# An antibody Fv against Chitinophaga immunity protein 35

Target, immunity protein 35 of a polymorphic toxin system: MSMITLDDAINIAREYLHSVRVTPPLELELLLDDVIEFEYGWVFFYQSKEYLKTGDILDALGGNAPIIVNKFDGSLHITGTAHPVEKYISDYVKDLKK

Starting Fv: VH: DVQLQESGPGLVKPSQSLSLTCSVTGYSITSDNDWNWIRQFPGNKLEWMGYIDGDGDTYYNPSLKNRVSITRDTSKNQFFLKLNSVTAEDTARYYCTRRDEYGLYWGQGTLVTVSA VL: DIVMTQSQKFMSTSVGDRVSITCKASQNILMRLAWYQQKPGQSPKLLIYSAILRHTGVPDRFTGSGSGTDFTLTINNMKSEDLADYFCQQNWSIVATFGAGTKLELK

Modelled complex:
Amino acid sequence: MSMITLDDAINIAREYLHSVRVTPPLELELLLDDVIEFEYGWVFFYQSKEYLKTGDILDALGGNAPIIVNKFDGSLHITGTAHPVEKYISDYVKDLKK
Amino acid sequence: DVQLQESGPGLVKPSQSLSLTCSVTGYSITSDNDWNWIRQFPGNKLEWMGYIDGDGDTYYNPSLKNRVSITRDTSKNQFFLKLNSVTAEDTARYYCTRRDEYGLYWGQGTLVTVSA
Amino acid sequence: DIVMTQSQKFMSTSVGDRVSITCKASQNILMRLAWYQQKPGQSPKLLIYSAILRHTGVPDRFTGSGSGTDFTLTINNMKSEDLADYFCQQNWSIVATFGAGTKLELK
Repeated sequence: MSMITLDDAINIAREYLHSVRVTPPLELELLLDDVIEFEYGWVFFYQSKEYLKTGDILDALGGNAPIIVNKFDGSLHITGTAHPVEKYISDYVKDLKK
Repeated sequence: DVQLQESGPGLVKPSQSLSLTCSVTGYSITSDNDWNWIRQFPGNKLEWMGYIDGDGDTYYNPSLKNRVSITRDTSKNQFFLKLNSVTAEDTARYYCTRRDEYGLYWGQGTLVTVSA
Repeated sequence: DIVMTQSQKFMSTSVGDRVSITCKASQNILMRLAWYQQKPGQSPKLLIYSAILRHTGVPDRFTGSGSGTDFTLTINNMKSEDLADYFCQQNWSIVATFGAGTKLELK
């Protein structure tokens, strides 16, 4: 079976972002220039659309939890903010091999 | 408030092992944070040595070439540093730290001198 | 390892000055950068997280800026209590790395 494409993964990640609720409400945008590809998928980062336009730190999200999309089955995995990005990727890979 | 306090011998002889304890109050070391050892050399250079996470998994700085191990005792809410085969170049102030989503929170630090 | 470079070891300044301390990462770390203040005889204290956000209790005269590889900590209206060492640290890699520090001194 063929893997999903990056475009498929982007759509999956965007659909998730539309469901994310932040306080106060902010529209979120994927940072497509900063996508990381690894052996099992892609890691997506995001920020507030308003911060990307204005640069005003009052509009910025801090501590965004990157999104992993599996390239083989399209499953989505939400990470956290308390660890290095590299650790979240490493833990994801370890969990797949269990 | 979360408090981290380092303890252990301040003087260690070359070729022996350095052993330190970090006692943590106000927060569980099994929570989803990273519990690090970081040292500061004379001249202020900082070096991350490794951490143990809330699940007990360990990660080490490759530059220490397997001389380092980090363990914990969850019943005492403590985690430990062991550094083997020390030399004078290991003389530093050793900190334990908690890393959360913002950054690092540091203990007071303890000076360890490696001298004959 | 991700190398964090603070090109100035020392900076001479006066009370009331605007001071900018730079930090360069050897690869893109997005905004996964923190700034720490270390006063003589004290442990480092978190000032700025996510490159631009002030930690609780940090005066608004401290501002962080930058993303990717080039970062700046700016102190507006420098005060005598701001005399300290300042370190940047990346939180991208499991192997955390720090800049060598920048020491603020009075002229």

The site spans strand residues Ile36 and Phe45, nearby Asp34, a patch from Tyr51 to Gly63, the Gly80–Pro84 loop and the helix from Val85 to Lys94. Target residues have no prefix, while H: and L: mark the Fv's heavy and light chains, each numbered sequentially. Nothing here has been made or tested, and all structures and binding effects are predictions. Each step modifies the reference, the best design up to that point.

## Asp34 and the start of the helix

Step 1 is L:L30F/L:I94N. L:Leu30 rests on Asp34 and Phe45, and L:Ile94 on Glu86 and Lys87. Predicted binding is weaker than for the starting design. The phenylalanine also reaches Ile36 and the asparagine hydrogen-bonds to the Lys87 backbone, but L:Asn28 loses its bond to Asp34, possibly outweighing those gains.

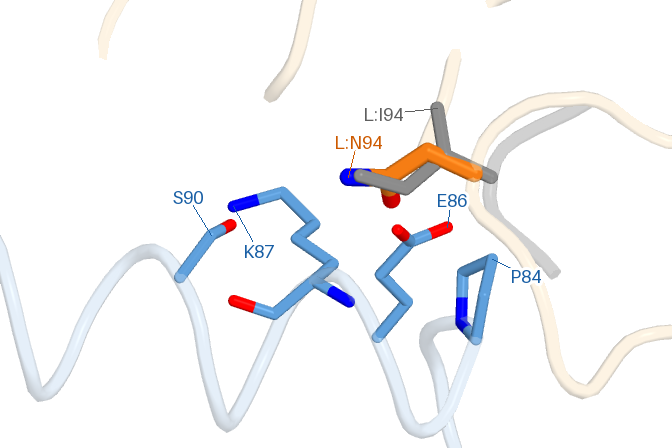
L:I94N near Glu86 and Lys87, with the old side chain gray, the new one orange and target residues blue. The close-ups each come from a single predicted structure, whose polar contacts are dashed; only those that persist from model to model count as bonds in the text.

Step 2 is H:Y59R/H:R99D/L:S93L. H:Tyr59 lies against Lys87, H:Arg99 against Pro84, and L:Ser93 hydrogen-bonds to Glu86. Modelled binding goes up, and this variant becomes the reference. H:Asp99 hydrogen-bonds to His83, L:Leu93 packs against Glu86, and H:Arg59 only grazes Glu86 and Ser90. An acid may suit the histidine better than arginine does, though the three changes share the credit.

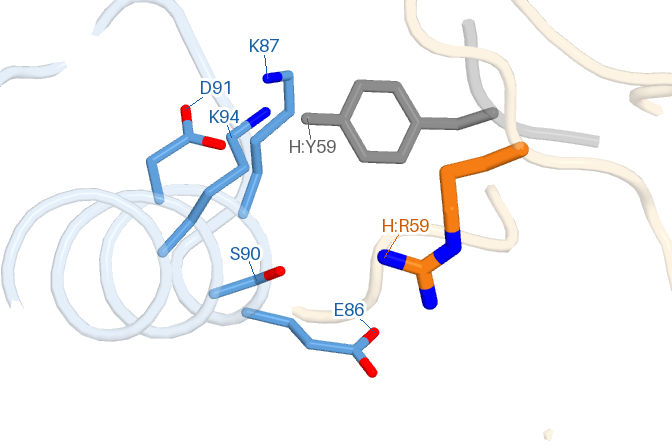
H:Y59R beside Glu86, Lys87 and Ser90.

## The surface around Phe45

Step 3, H:E101W/L:L30N, replaces a glutamate with a backbone hydrogen bond to Thr81 and the leucine on Asp34 and Phe45. These changes would probably compromise binding severely. No reliable complex emerges, but asparagine is plausibly too polar to cover Phe45.

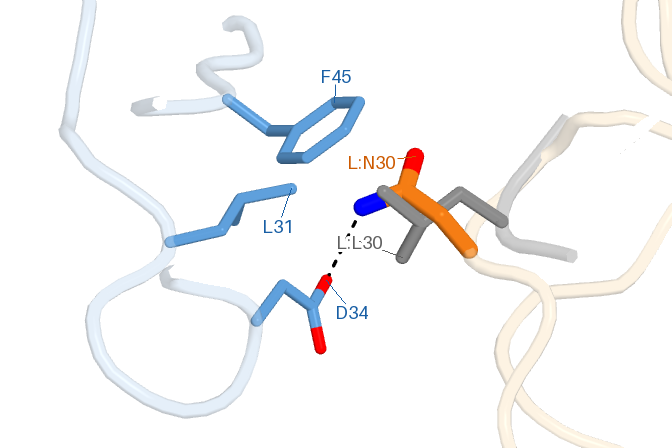
L:L30N near Asp34 and Phe45.

Step 4, H:E101A/L:L30R, alters the same residues at Thr81 and Phe45. Predicted binding is far below the reference, again with no trustworthy placement. Arginine could in principle pair with Asp34, yet a charge may sit poorly against Phe45.

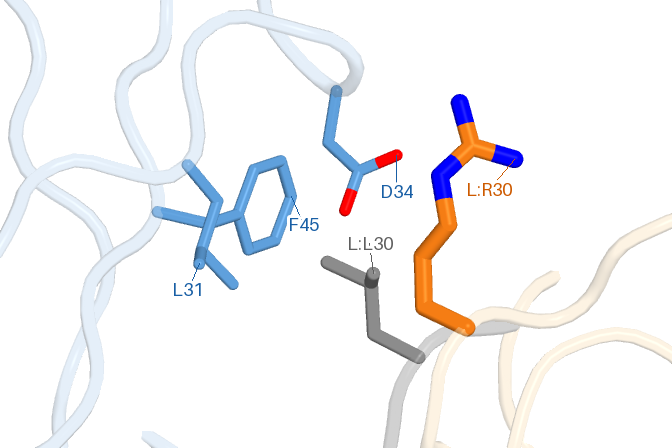
L:L30R with Leu31, Asp34 and Phe45.

Step 5, L:L30F/L:S50L, changes the leucine on Phe45 and a serine that brushes Gly63. Computed binding drops sharply. L:Phe30 keeps the leucine's partners and L:Leu50 settles on Thr81, so the contacts do not explain the loss.

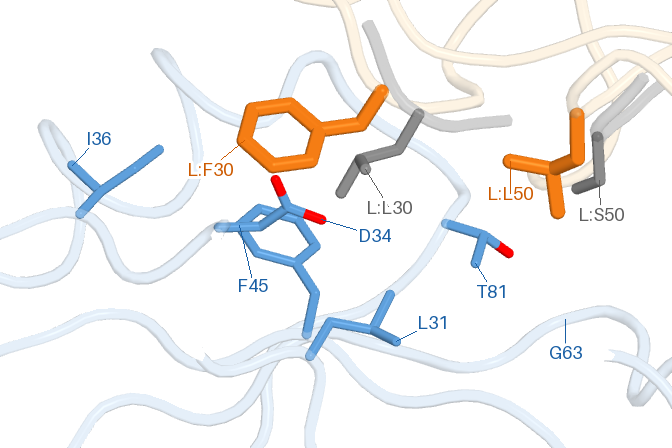
L:L30F/L:S50L with Asp34, Phe45, Gly63 and Thr81.

Step 6 is L:L30Y/L:W92I. Near L:Leu30, L:Trp92 covers Ile36, Phe45 and Val85, and its backbone bonds to that of Val85 and Glu86. Binding would probably suffer. L:Ile92 keeps the backbone bonds but packs only on Val85. L:Tyr30 reaches Ile36, yet apparently cannot make up for the missing indole.

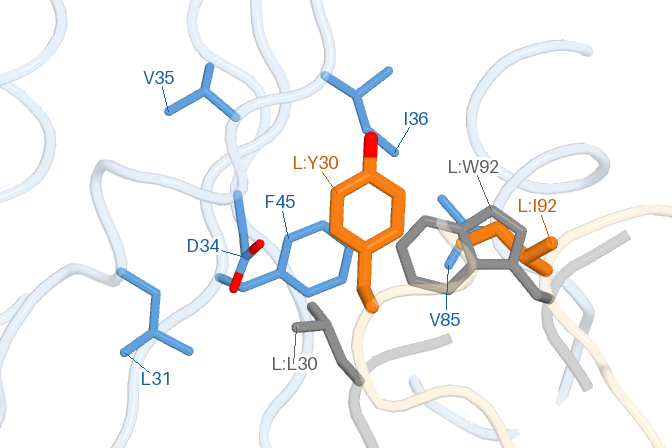
L:W92I/L:L30Y with Asp34, Ile36, Phe45 and Val85.

## The helix face and the Ile57 patch

Step 7 is H:Y51T/H:D100S/L:L93P. H:Tyr51 lies on Lys87, H:Asp100 skims Ala82, and L:Leu93 rests on Glu86. Predicted binding is much weaker, and the model cannot place the Fv with confidence. Proline might distort CDR-L3 between residues whose backbones bond to the helix.

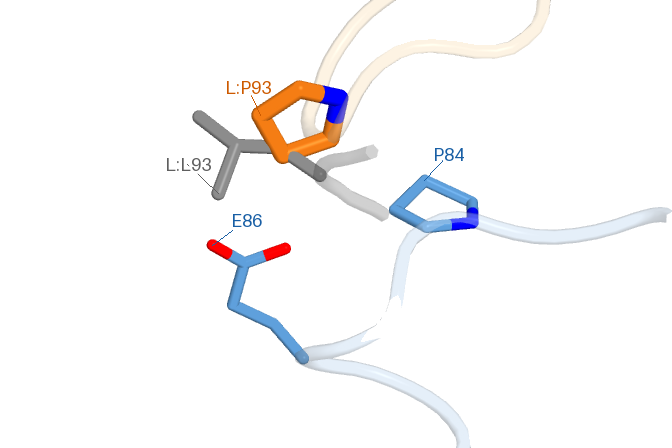
L:L93P near Pro84 and Glu86.

Step 8 is H:D32N/L:I52F. H:Asp32 makes only glancing contact with His83, and L:Ile52 sits on Ile57 and Ala60. Computed binding rises, making this the new reference. H:Asn32 stays peripheral, while L:Phe52 extends onto Leu61 and Gly62. Salt bridges also appear from H:Asp53 to Lys94 and H:Arg59 to Glu86. Fuller coverage of the nonpolar patch is a likely contributor, though neither change is tried alone.

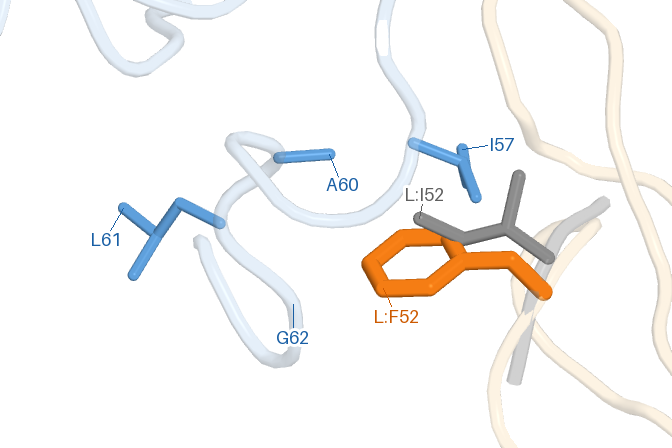
L:I52F with Ile57, Ala60, Leu61 and Gly62.

Step 9 is H:D53N/L:N28Q/L:L30D. H:Asp53 pairs with Lys87 and Lys94 despite nearby Asp91, L:Asn28 bonds to Asp34, and L:Leu30 covers Asp34 and Phase-adjacent Phe45. Binding would probably be badly impaired. No dependable structure results, but removing the lysines' charged partner and putting an acid beside Asp34 could both hurt.

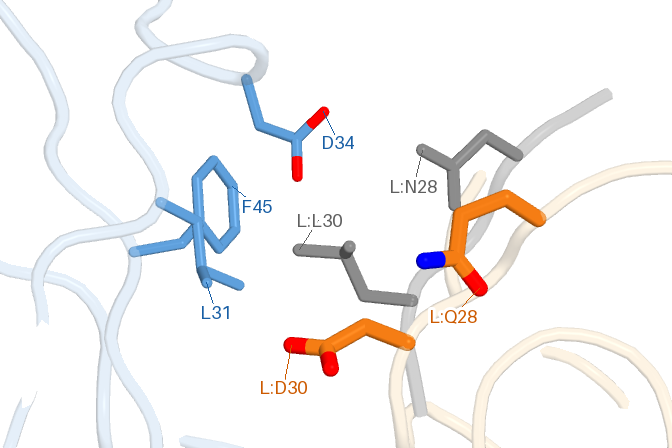
L:L30D/L:N28Q near Asp34 and Phe45.

## Light-chain contacts across the site

Step 10 is L:N91Y/L:W92Y. L:Asn91 bonds to the Thr81 and Ala82 backbone and packs on Pro84, while L:Trp92 covers Ile36, Phe45 and Val85. Modelled binding is far weaker. Both tyrosines touch the target only lightly, and the hydrogen bonds from both positions vanish, suggesting that the loop no longer seats properly.

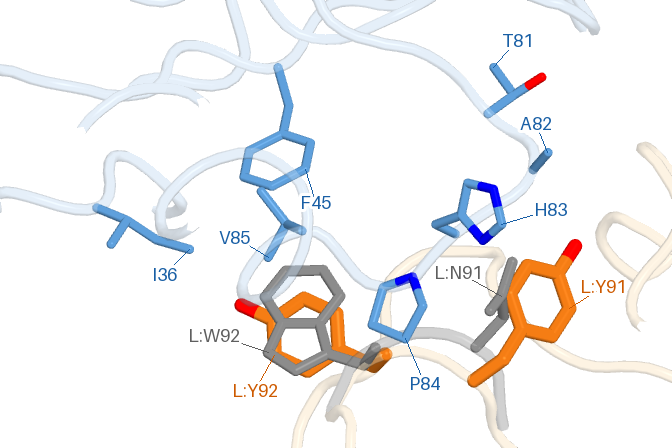
L:W92Y/L:N91Y with Ile36, Phe45 and Thr81–Val85.

Step 11, H:D99I/L:F52Y/L:L93P, replaces the aspartate bonded to His83, the phenylalanine on the Ile57 patch and the leucine on Glu86. Predicted binding falls steeply, with no credible docked structure. Isoleucine's side chain cannot bond to His83, and proline is again a suspect.

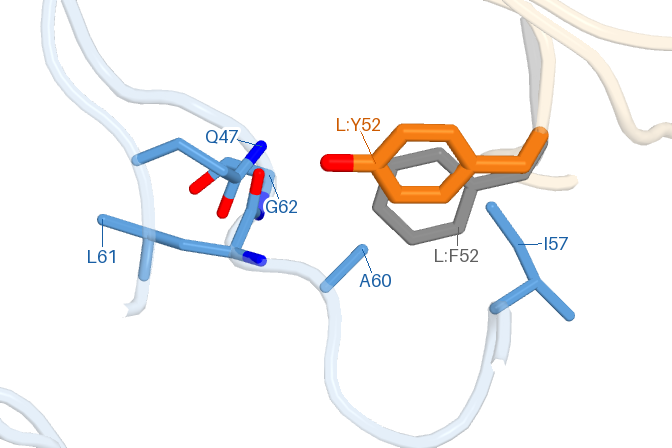
L:F52Y near Ile57, Ala60 and Leu61, with the variant laid onto the earlier design's pose.

Step 12 is H:D34Q/L:F52I. H:Asp34 bonds to His83 and pairs with Lys87, and L:Phe52 spans Ile57 and Ala60–Gly62. These changes would probably weaken binding. H:Gln34 merely packs on Lys87 and L:Ile52 reaches only Ile57, so lost charge pairing and thinner packing may both count.

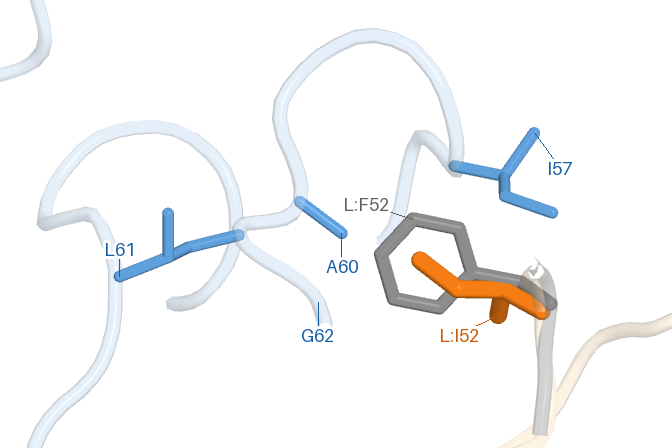
L:F52I with Ile57, Ala60, Leu61 and Gly62.

Step 13 is H:D99E/L:R32H/L:F52L. Besides H:Asp99 on His83 and L:Phe52 on its patch, it alters L:Arg32, which packs on Pro66 and Val85 and bonds to the Gly80 and His83 backbone. Computed binding is much lower. H:Glu99 just grazes Ala82, L:His32 grazes Phase45, and L:Leu52 keeps only Ile57. Histidine probably lacks the reach for arginine's bonds.

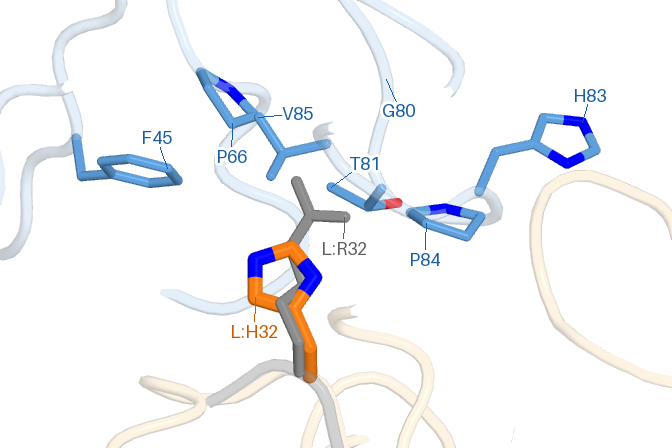
L:R32H with Phe45, Pro66, Gly80, His83 and Val85.

## The Thr81–Pro84 loop

Step 14, H:N33D/H:D100L/L:S50R, changes residues that lightly touch His83, Ala82 and Thr81, respectively. Predicted binding goes down. L:Arg50 packs on Thr81, H:Leu100 stays marginal and H:Asp33 has no steady contact. The H:Asp99–His83 bond and H:Asp53–Lys94 salt bridge disappear, suggesting an indirect cost.

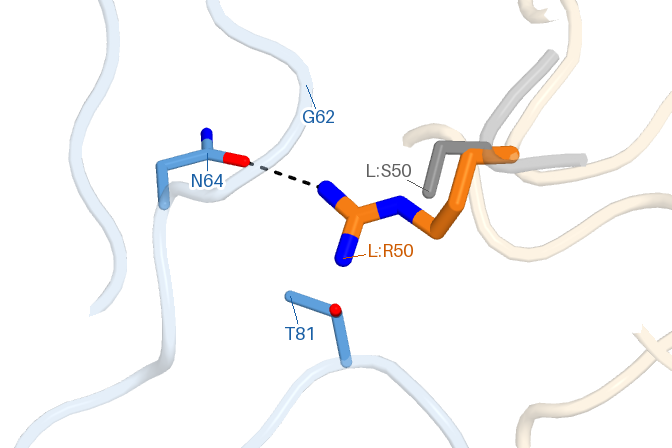
L:S50R near Gly62, Asn64 and Thr81.

Step 15, L:N91G/L:W92Y, revisits the asparagine holding the Thr81–Ala82 backbone and the tryptophan over Phe45. Binding would probably be greatly reduced. The Fv's position is unresolved, but glycine has no side chain for those bonds and tyrosine covers less than tryptophan.

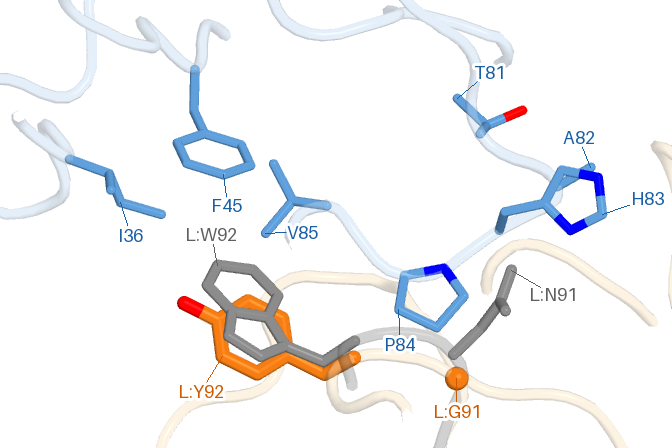
L:W92Y/L:N91G with Ile36, Phe45 and Thr81–Val85.

Step 16 is H:N32D/L:L53N/L:N91H. H:Asn32 brushes His83, L:Leu53 rests on Gly62, and L:Asn91 bonds to the loop backbone. Modelled binding is below the reference. H:Asp32 stays peripheral and L:Asn53 only skims Gly62 and Gly63. L:His91 packs on His83 and Pro84 without the backbone bonds, which may require asparagine's compact amide.

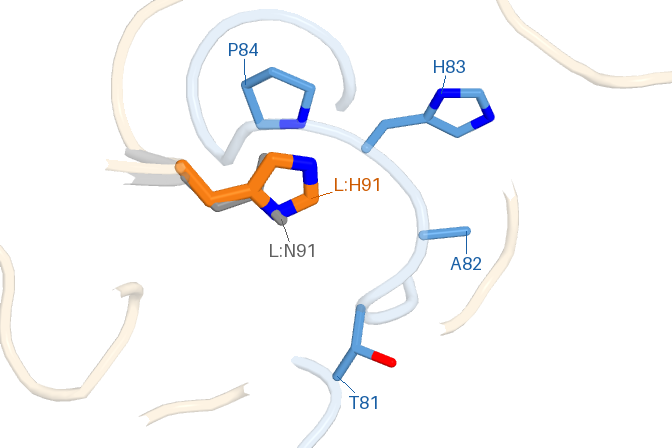
L:N91H with Thr81, Ala82, His83 and Pro84.

## The helix lysines

Step 17 is H:D53E/H:D57Y/H:E101Y. H:Asp53 pairs with Lys87 and Lys94, H:Asp57 pairs with Lys94, and H:Glu101 brushes Thr81 and Ala82. Computed binding declines. H:Glu53 keeps its salt bridges and H:Tyr101 packs on Ala82, but H:Tyr57 scarcely meets Lys94. The H:Arg59–Glu86 and H:Asp99–His83 links also go, so a thinner polar network is the likely cause.

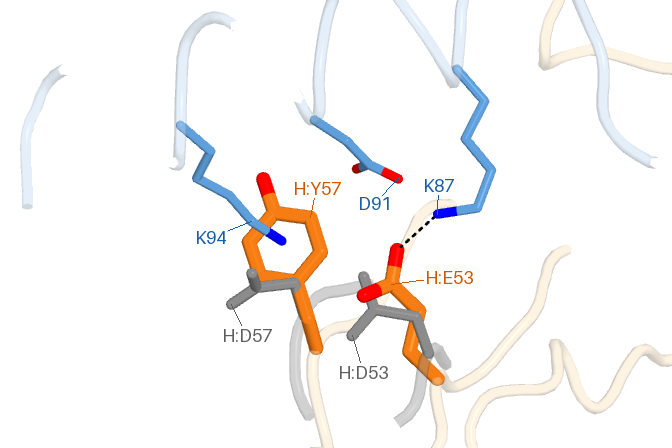
H:D53E/H:D57Y with Lys87, Asp91 and Lys94.

## What the target favors

The best design comes from step 8. It carries H:D32N/H:Y59R/H:R99D/L:I52F/L:S93L and is predicted to bind far better than the start.

Final Fv: VH: DVQLQESGPGLVKPSQSLSLTCSVTGYSITSNNDWNWIRQFPGNKLEWMGYIDGDGDTRYNPSLKNRVSITRDTSKNQFFLKLNSVTAEDTARYYCTRDDEYGLYWGQGTLVTVSA VL: DIVMTQSQKFMSTSVGDRVSITCKASQNILMRLAWYQQKPGQSPKLLIYSAFLRHTGVPDRFTGSGSGTDFTLTINNMKSEDLADYFCQQNWLIVATFGAGTKLELK

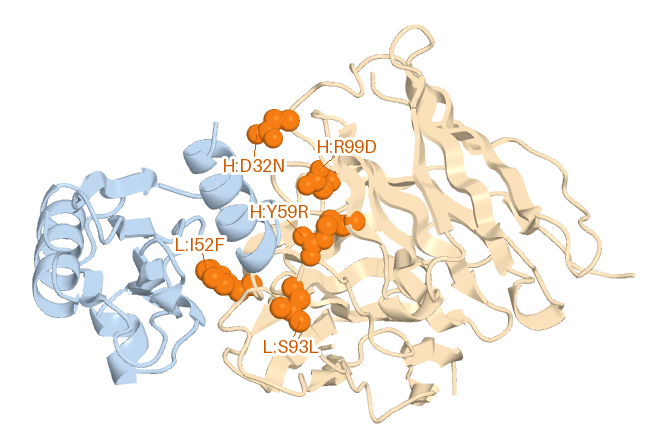
The final complex, with the target pale blue, the Fv pale orange and side chains that differ from the start as orange spheres.

The predictions favor nonpolar cover from the light chain: L:Trp92 over Ile36, Phe45 and Val85, L:Leu30 on Phe45, and L:Phe52 across Ile57 and Ala60–Gly62. The Gly80–Pro84 backbone takes hydrogen bonds from compact L:Asn91 and long L:Arg32, while the backbones of L:Trp92 and L:Ile94 hold the start of the helix.

From the heavy chain, the models favor charge pairing. H:Asp34 and H:Asp99 engage His83, H:Asp34, H:Asp53, H:Asp55 and H:Asp57 meet the Lys87–Lys94 face, and H:Arg59 pairs with Glu86.

Because every change comes with others, single-residue lessons remain inferences. The predictions argue against polar, charged or aromatic replacements for L:Leu30, proline in place of L:Leu93, smaller side chains in place of L:Phe52, replacing L:Arg32, L:Asn91 or L:Trp92, and neutralizing the acids that face His83 and the lysines.